# A minibinder for a MoaB/Mog domain

The target was a MoaB/Mog domain-containing protein from Actinomycetes.

Target sequence: MSPQRTAIVIVASTRAAAGIYEDRSGPIAVDFLRRKGFDCPAARIVPDADIAATVAAAFAEEPSVILTSGGTGLTQDDKTVEAVAPHITRELPGIAVAFWQKGLESVPTAVASRAIAGVNDSTFAMTLPGSTGGVKDGCAVLDKLIVPIVDMLEGVHEH

Starting minibinder: RLTREEIKKIMDYVNDKEFNKEAKSLLRELAKQIGIKNVDMVPFMFYEASSLEEVEDQVEEYLEQ

A model of the two together, with the target as the first chain:
């Protein structure tokens, strides 16, 4: 097998991490990435309090893609954007705009959902809301973008 | 007070983008019960929440004010 394009999905949900309910959003993101040709294990489900350490560990693995679900609201426990942002060297704000536009089709206040999308030398990362609808919106935005973006990251090392 | 089943219906409607008359009626009733004047902020609670339990926690926080 050739070297793999790997991907990691992280779910920030204290109740799902405790086993209180079944995470339904992580599988949607994982299945999307698998359909796009990424080797993507089952989602890493962690409490909101652990999101920064979990994201840092995921970036240290240098996957092609990291998607997160959860922790994008407006409370003090919503820390996922702050956890991801330090690892991004080039933000892709047009992707966040496209995500907000997609959310506005059904949620009038979707622009209040916090989002970051961007790259470093190795990895494309994007934060998604916790709901299945929010994850589906993000995947719809990425459907025609994610493979070309990873292609470009692989070519950037040729400069 | 909306039942757990009615809150779950709202969650399903938001996630499946099905804003029919029942969904709109339940959203307005929930907004009234928790004191949110801008009914459009209610779908946001569901869009951000990864579980029914998270929505229920937020509803209880509003009711405790």
């Amino acid at each position: 097998m050739s070297p793999q394009r790997t991907a990691i999905v992280i779910v920030a949900s204290t109740r799902a991490a405790a086993g209180i309910y079944e995470d339904r959003s992580g599988p949607i993101a994982v299945d999307f990435l698998r359909r796009k040709g990424f080797d993507c294990p089952a989602a890493r489900i962690v409490p909101d309090a652990d999101i920064a350490a979990t994201v840092a560990a995921a970036f240290a693995e240098e996957p092609s893609v990291i998607l997160t679900s959860g922790g994008t609201g407006l409370t003090q426990d919503d820390k996922t954007v702050e956890a991801v942002a330090p690892h991004i060297t080039r933000e892709l704000p047009g992707i966040a705009v496209a995500f907000w536009q997609k959310g506005l089709e059904s949620v009038p206040t979707a622009v209040a959902s916090r989002a970051i999308a961007g790259v470093n030398d190795s990895t494309f990362a994007m934060t998604l809301p916790g709901s299945t609808g929010g994850v589906k919106d993000g995947c719809a935005v990425l459907d025609k973008l994610i493979v070309p973006i990873v292609d470009m990251l692989e070519g950037v090392h040729e400069h | 007070r909306l039942t757990r089943e009615e809150i779950k219906k709202i969650m399903d409607y938001v996630n499946d983008k099905e804003f029919n008359k029942e969904a709109k009626s339940l959203l307005r009733e929930l907004a009234k019960q928790i004191g949110i004047k801008n009914v459009d902020m209610v779908p946001f609670m569901f869009y951000e929440a990864s579980s029914l339990e998270e929505v229920e926690d937020q509803v209880e926080e509003y009711l405790e004010q």

Every structure and binding outcome described here came from computation, and none from experiment.

## The edge near target S106 and G133

The first step, F19W, enlarged a binder loop residue that lay against target S106. The predicted outcome for binding was essentially no change, and F19 stayed. Tryptophan kept the contact and added a hydrogen bond to the backbone of target S106, apparently to little benefit.

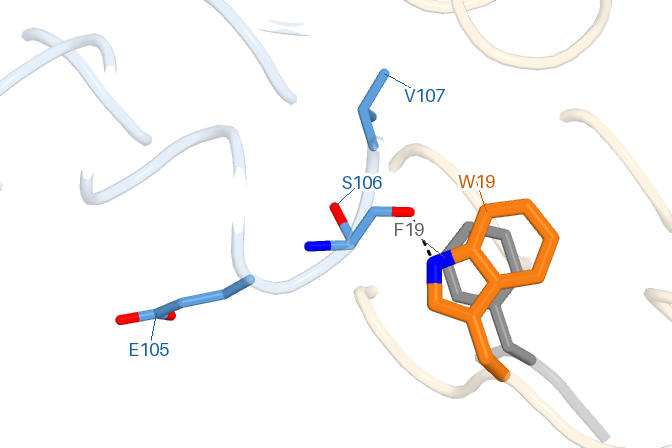
F19W near target E105, S106 and V107, with the old side chain gray, the new one orange and target residues blue. In every panel, a dashed line is a polar contact in that particular model; the discussion ignores those that don't recur across predictions.

N15E replaced a first-helix amide that hydrogen-bonded to target T132 and the backbone of G133, against which it also rested. Compared with the starting design, the variant ranked lower for predicted binding and was dropped. Glutamate still bonded to target T132 and gained a salt bridge with K136, but lost G133. Asparagine is shorter and can donate hydrogen bonds, which may suit that backbone better.

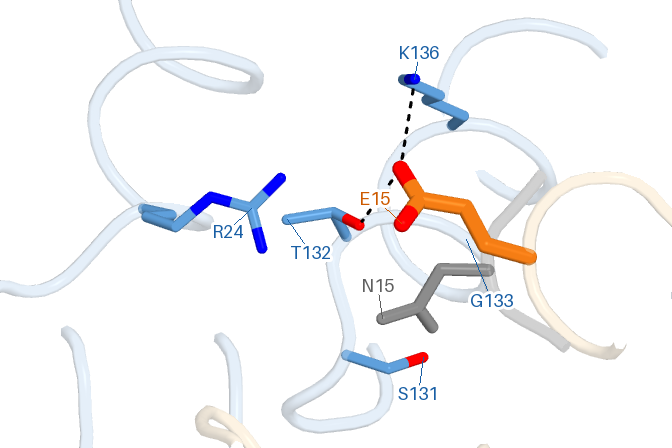
N15E near target T132, G133 and K136.

## The site around target T72 and S113

E48N shortened and neutralized a glutamate in the binder's third helix. E48 had nestled against target T72, G73 and S113, hydrogen-bonding to each, while its backbone paired with that of target G130. Modelling indicated that the swap greatly weakened the interface. The binder could no longer be placed reliably, suggesting that the site needed glutamate's reach, its charge or both.

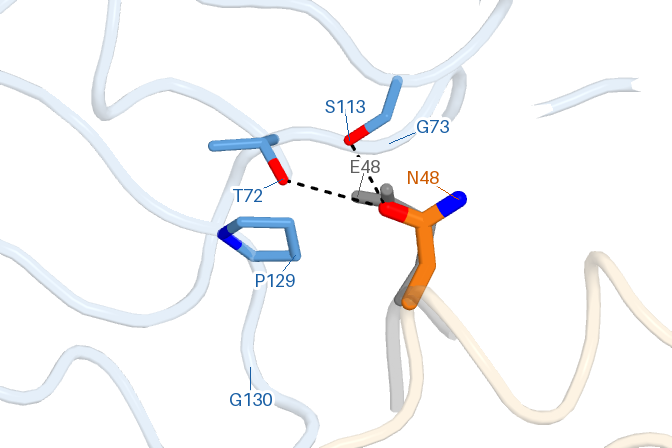
E48N with target T72, G73 and S113.

E48A cut the same side chain to a methyl group. The result was a steep decline in predicted binding, again without a dependable model of the complex. Alanine can make the same backbone bond, so the carboxylate's links to the target's hydroxyls and backbone were probably what mattered. E48 was retained.

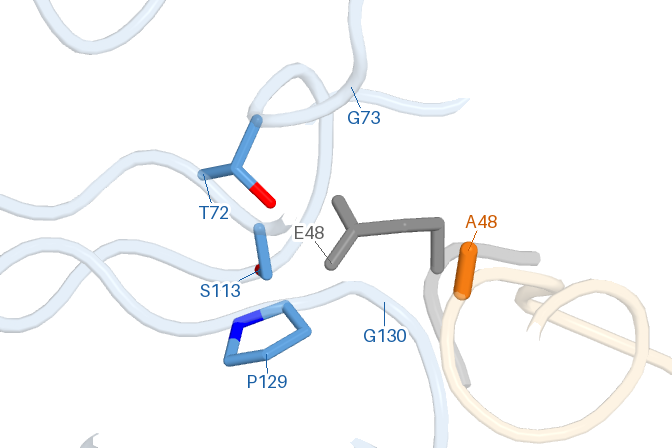
E48A with target T72, S113 and G130.

## From target T109 across to Y21 and R15

P43A+F44L+S50N altered the third helix and the following loop. Binder P43 had grazed target V107, F44 had covered target L74, T109, A112 and S113, and S50 had hydrogen-bonded to target S13 while touching G130. Benchmarked against the start, the variant ranked higher for predicted binding and became the best design so far.

A43 remained marginal, and L44 kept only target T109 and A112. N50 lay against target S13 and hydrogen-bonded to D23 and the G130 backbone. Elsewhere, binder Y47 gained contact with target S113, F19 left target S106, and E48 lost its bond to target G73. The new amide may have helped, as may removing proline from a helix, but no swap was tested alone.

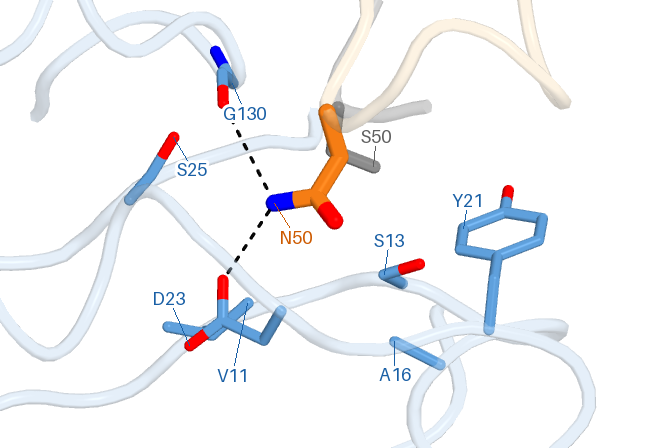
S50N among target S13, Y21, D23 and G130.

D57E lengthened a fourth-helix acid that leaned on target R15 and formed a salt bridge with it. The prediction left the interface about as strong as before, and D57 stayed. Glutamate made the same contacts, so this charge pair seemed tolerant of length.

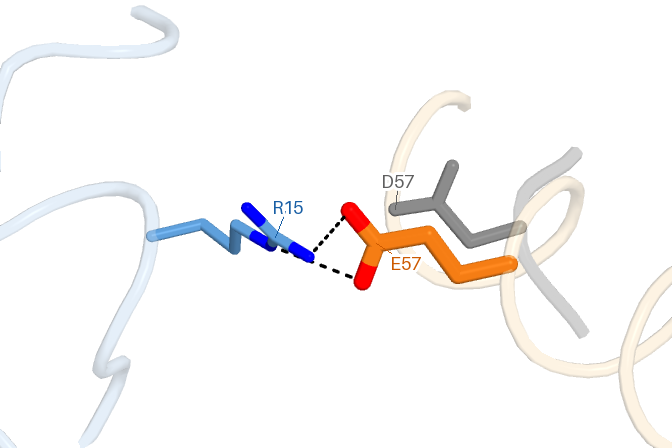
D57E beside target R15.

K17T+E48H+A49K changed the glutamate at target T72 and S113 along with two loop residues. Binder K17 had hydrogen-bonded to target S106 and formed a salt bridge with D137, while A49 had paired backbones with target S131. Predicted binding fell sharply, and the swaps were discarded. No trustworthy arrangement emerged. Losing E48 could have sufficed, leaving the other swaps' effects unknown.

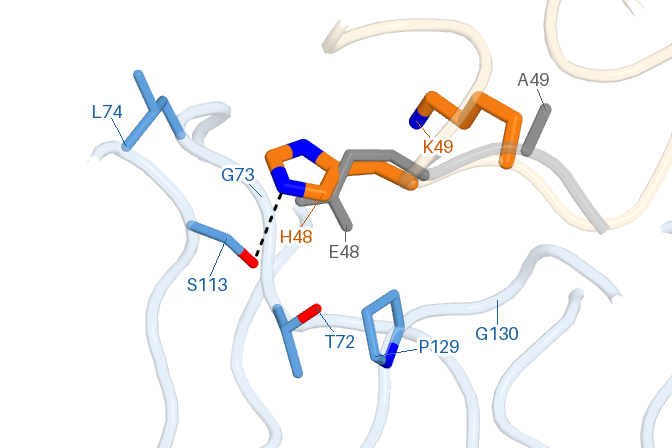
E48H+A49K near target T72, L74, S113 and G130.

S51F put a large ring on a binder loop position that rested against target Y21. Relative to the best design so far, it ranked lower for computed binding and was set aside. The ring found no lasting partner, binder N50 slipped from target S13, and D57 lost its packing against target R15. The bulk probably disturbed the loop's fit.

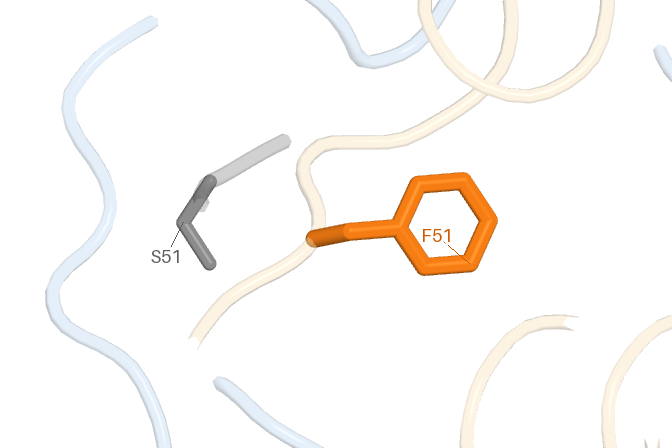
S51F, with the old binder overlaid on the new pose and no target residue near enough to draw.

## Target S131 to G133 and the flanking loops

Next came N15Q+A49H+D57N. In the best design so far, N15 hydrogen-bonded to target S131 and G133, A49 paired with the target S131 backbone, and D57 bridged to target R15. The model predicted a much weaker interface, and the variant was dropped. Q15 touched target S131 and bonded to T132 but lost G133. H49 gave up the backbone bond, and neutral N57 only brushed target R15. Any of these losses could have contributed.

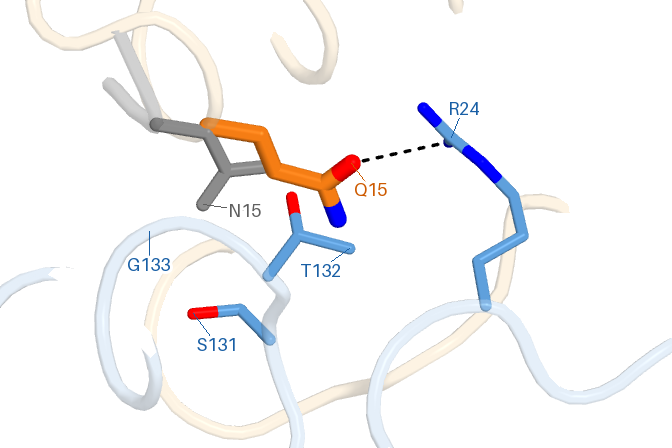
N15Q near target S131, T132 and G133.

N15D+K17G+S51D replaced the binder's amide at target G133, its lysine at target S106 and D137, and its serine at target Y21. The outcome was a decline in predicted binding, so none was kept. D15 held only target T132, G17 made no stable contact, and D51 still touched target Y21. Gains elsewhere, including a bond from binder N50 to target S13, apparently could not offset the losses, which included a salt bridge from binder D16 to target K136.

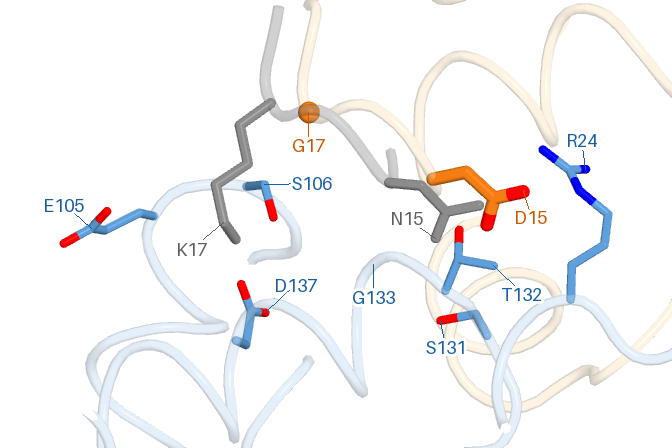
N15D+K17G with target S106, T132, G133 and D137.

K17G+M41V+E48M removed the same lysine, shortened a methionine lying on target T109, and replaced the acid at target T72 and S113. The variant ranked far below the best design so far for predicted binding and was rejected. Its position on the target was uncertain. Methionine has roughly glutamate's length without its charge, so the result fitted a need for the carboxylate, although the accompanying swaps clouded that reading.

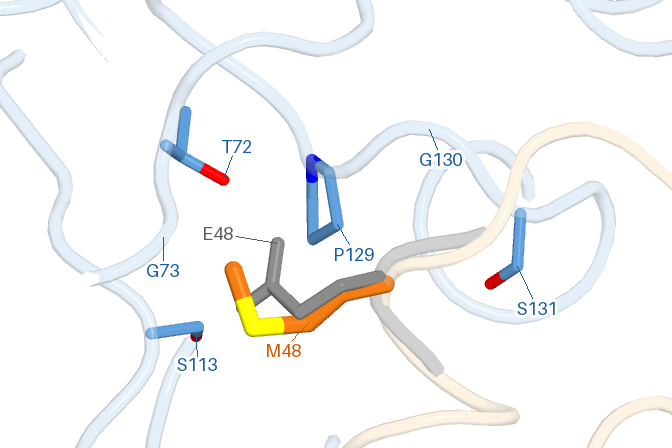
E48M with target T72, G73 and S113.

V14H+D40Y+N50L followed. The backbones of binder V14 and D40 had hydrogen-bonded to target S106 and T109 respectively, D40 also touched target P108, and N50 had bonded to target D23 and G130. Modelling pointed to a greatly weakened interface, and the swaps were not kept. Leucine cannot reproduce an amide's hydrogen bonds, but without a credible structure the cause remained unresolved.

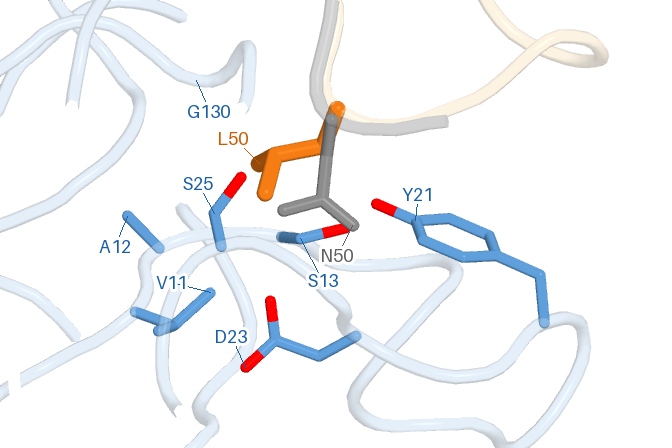
N50L among target S13, D23 and G130.

## Target Y21 and the periphery

F19L+K24Y+S51G changed two binder residues that then lacked persistent target contacts, plus the serine against target Y21. Predicted binding improved, and this became the best design so far. L19 and Y24 only skimmed target S106 and P108 respectively. The G51 backbone hydrogen-bonded to target Y21, and binder E54 settled against target R15, although some contacts elsewhere lapsed. Glycine may have let the loop fit where phenylalanine had hindered it, but its share of the gain was not isolated.

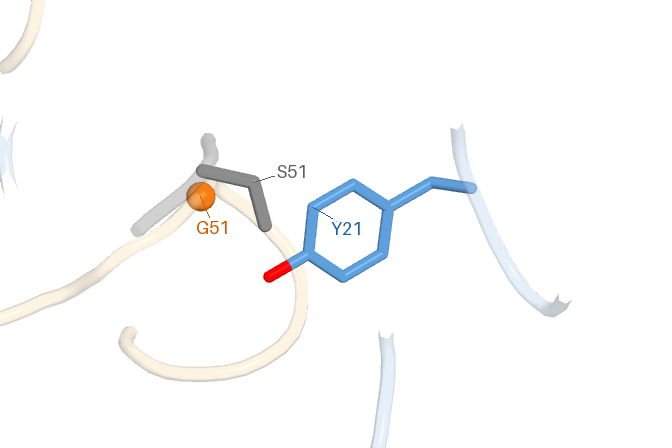
S51G beside target Y21.

N15D+M41F+N50Y was built on that design, where N15 bonded to target T132 and G133, M41 lay on target T109, and N50 bonded to target Y21 and D23. It ranked lower for predicted binding and was dropped. Y50 kept the bond to target D23 and spread onto V11, A16 and S25, while F41 still met target T109. However, D15 lost target G133, and G51 lost its bond to target Y21. Broader packing seemingly did not repay the missing hydrogen bonds.

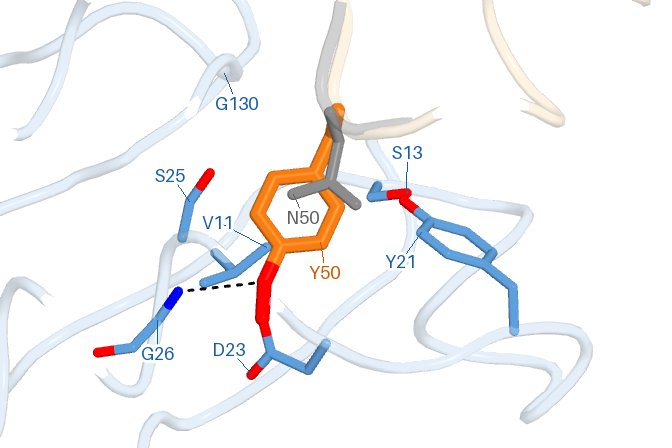
N50Y among target V11, Y21, D23 and S25.

N15Y+L44V+D57S changed the same amide, the leucine on target T109 and A112, and the acid paired with target R15. The model predicted a far weaker interface, so the swaps were discarded. Y15 merely rested on target T132, V44 no longer reached target A112, and S57 offered target R15 a hydrogen bond in place of a salt bridge. Losses across separate patches probably added up.

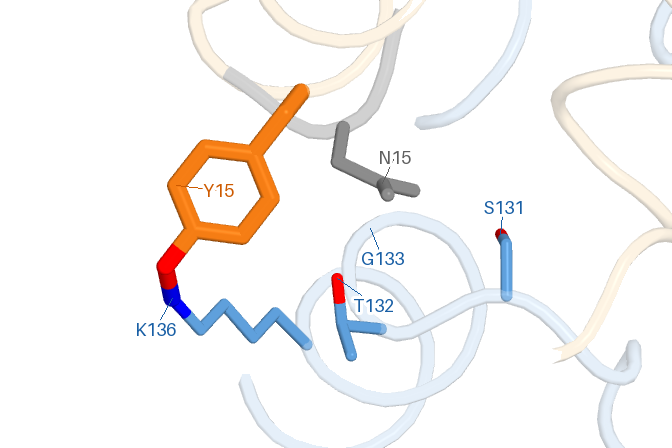
N15Y near target T132, G133 and K136.

E56L replaced a fourth-helix glutamate that had no sustained contact with the target. Set against the best design so far, it ranked higher for predicted binding and was kept. Leucine had no regular target partner either, so the contacts did not explain the gain. It may have steadied the helix or reduced repulsion among the binder's nearby acids.

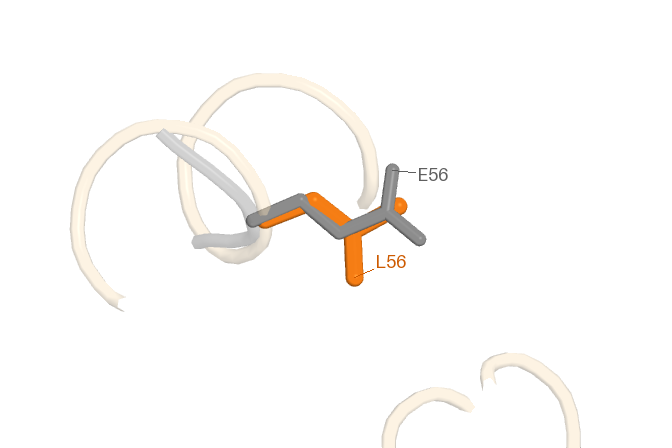
E56L, with no target residue near enough to draw.

## The interface as a whole

The best design overall carried F19L+K24Y+P43A+F44L+S50N+S51G+E56L. It ranked far above the start for predicted binding, and its interface was modelled with confidence.

Final sequence: RLTREEIKKIMDYVNDKELNKEAYSLLRELAKQIGIKNVDMVALMFYEANGLEEVLDQVEEYLEQ

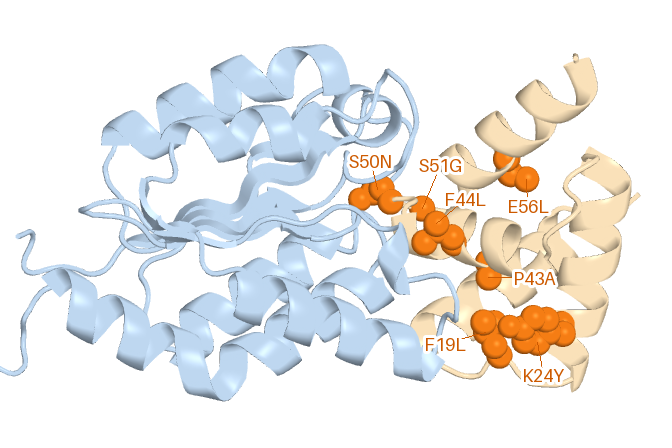
The final complex, with the target pale blue, the binder pale orange and side chains that differ from the start as orange spheres.

The predictions most clearly favored glutamate at binder position 48, hydrogen-bonded to target T72 and S113. Beside it, binder Y47, which was never varied, set its ring against target F99, V107 and P129 and bonded to D137. The backbones of binder residues 47 to 49 paired with target G130 and S131.

Around this center, the favored designs had a short amide at position 15 for target G133, lysine at 17 for target D137, and an acid of either length at 57 for target R15. Hydrophobic M41 and L44 covered target T109, asparagine at 50 met target D23, and a small residue occupied 51. Leucine was preferred at 56, outside the contact surface. The evidence for positions 17, 41, 44 and 50 came only from combined swaps.

The predictions argued against replacing E48 or N15, placing a bulky ring at 51 and, less certainly, giving up salt bridges or exchanging the hydrogen bonds around position 50 for more packing.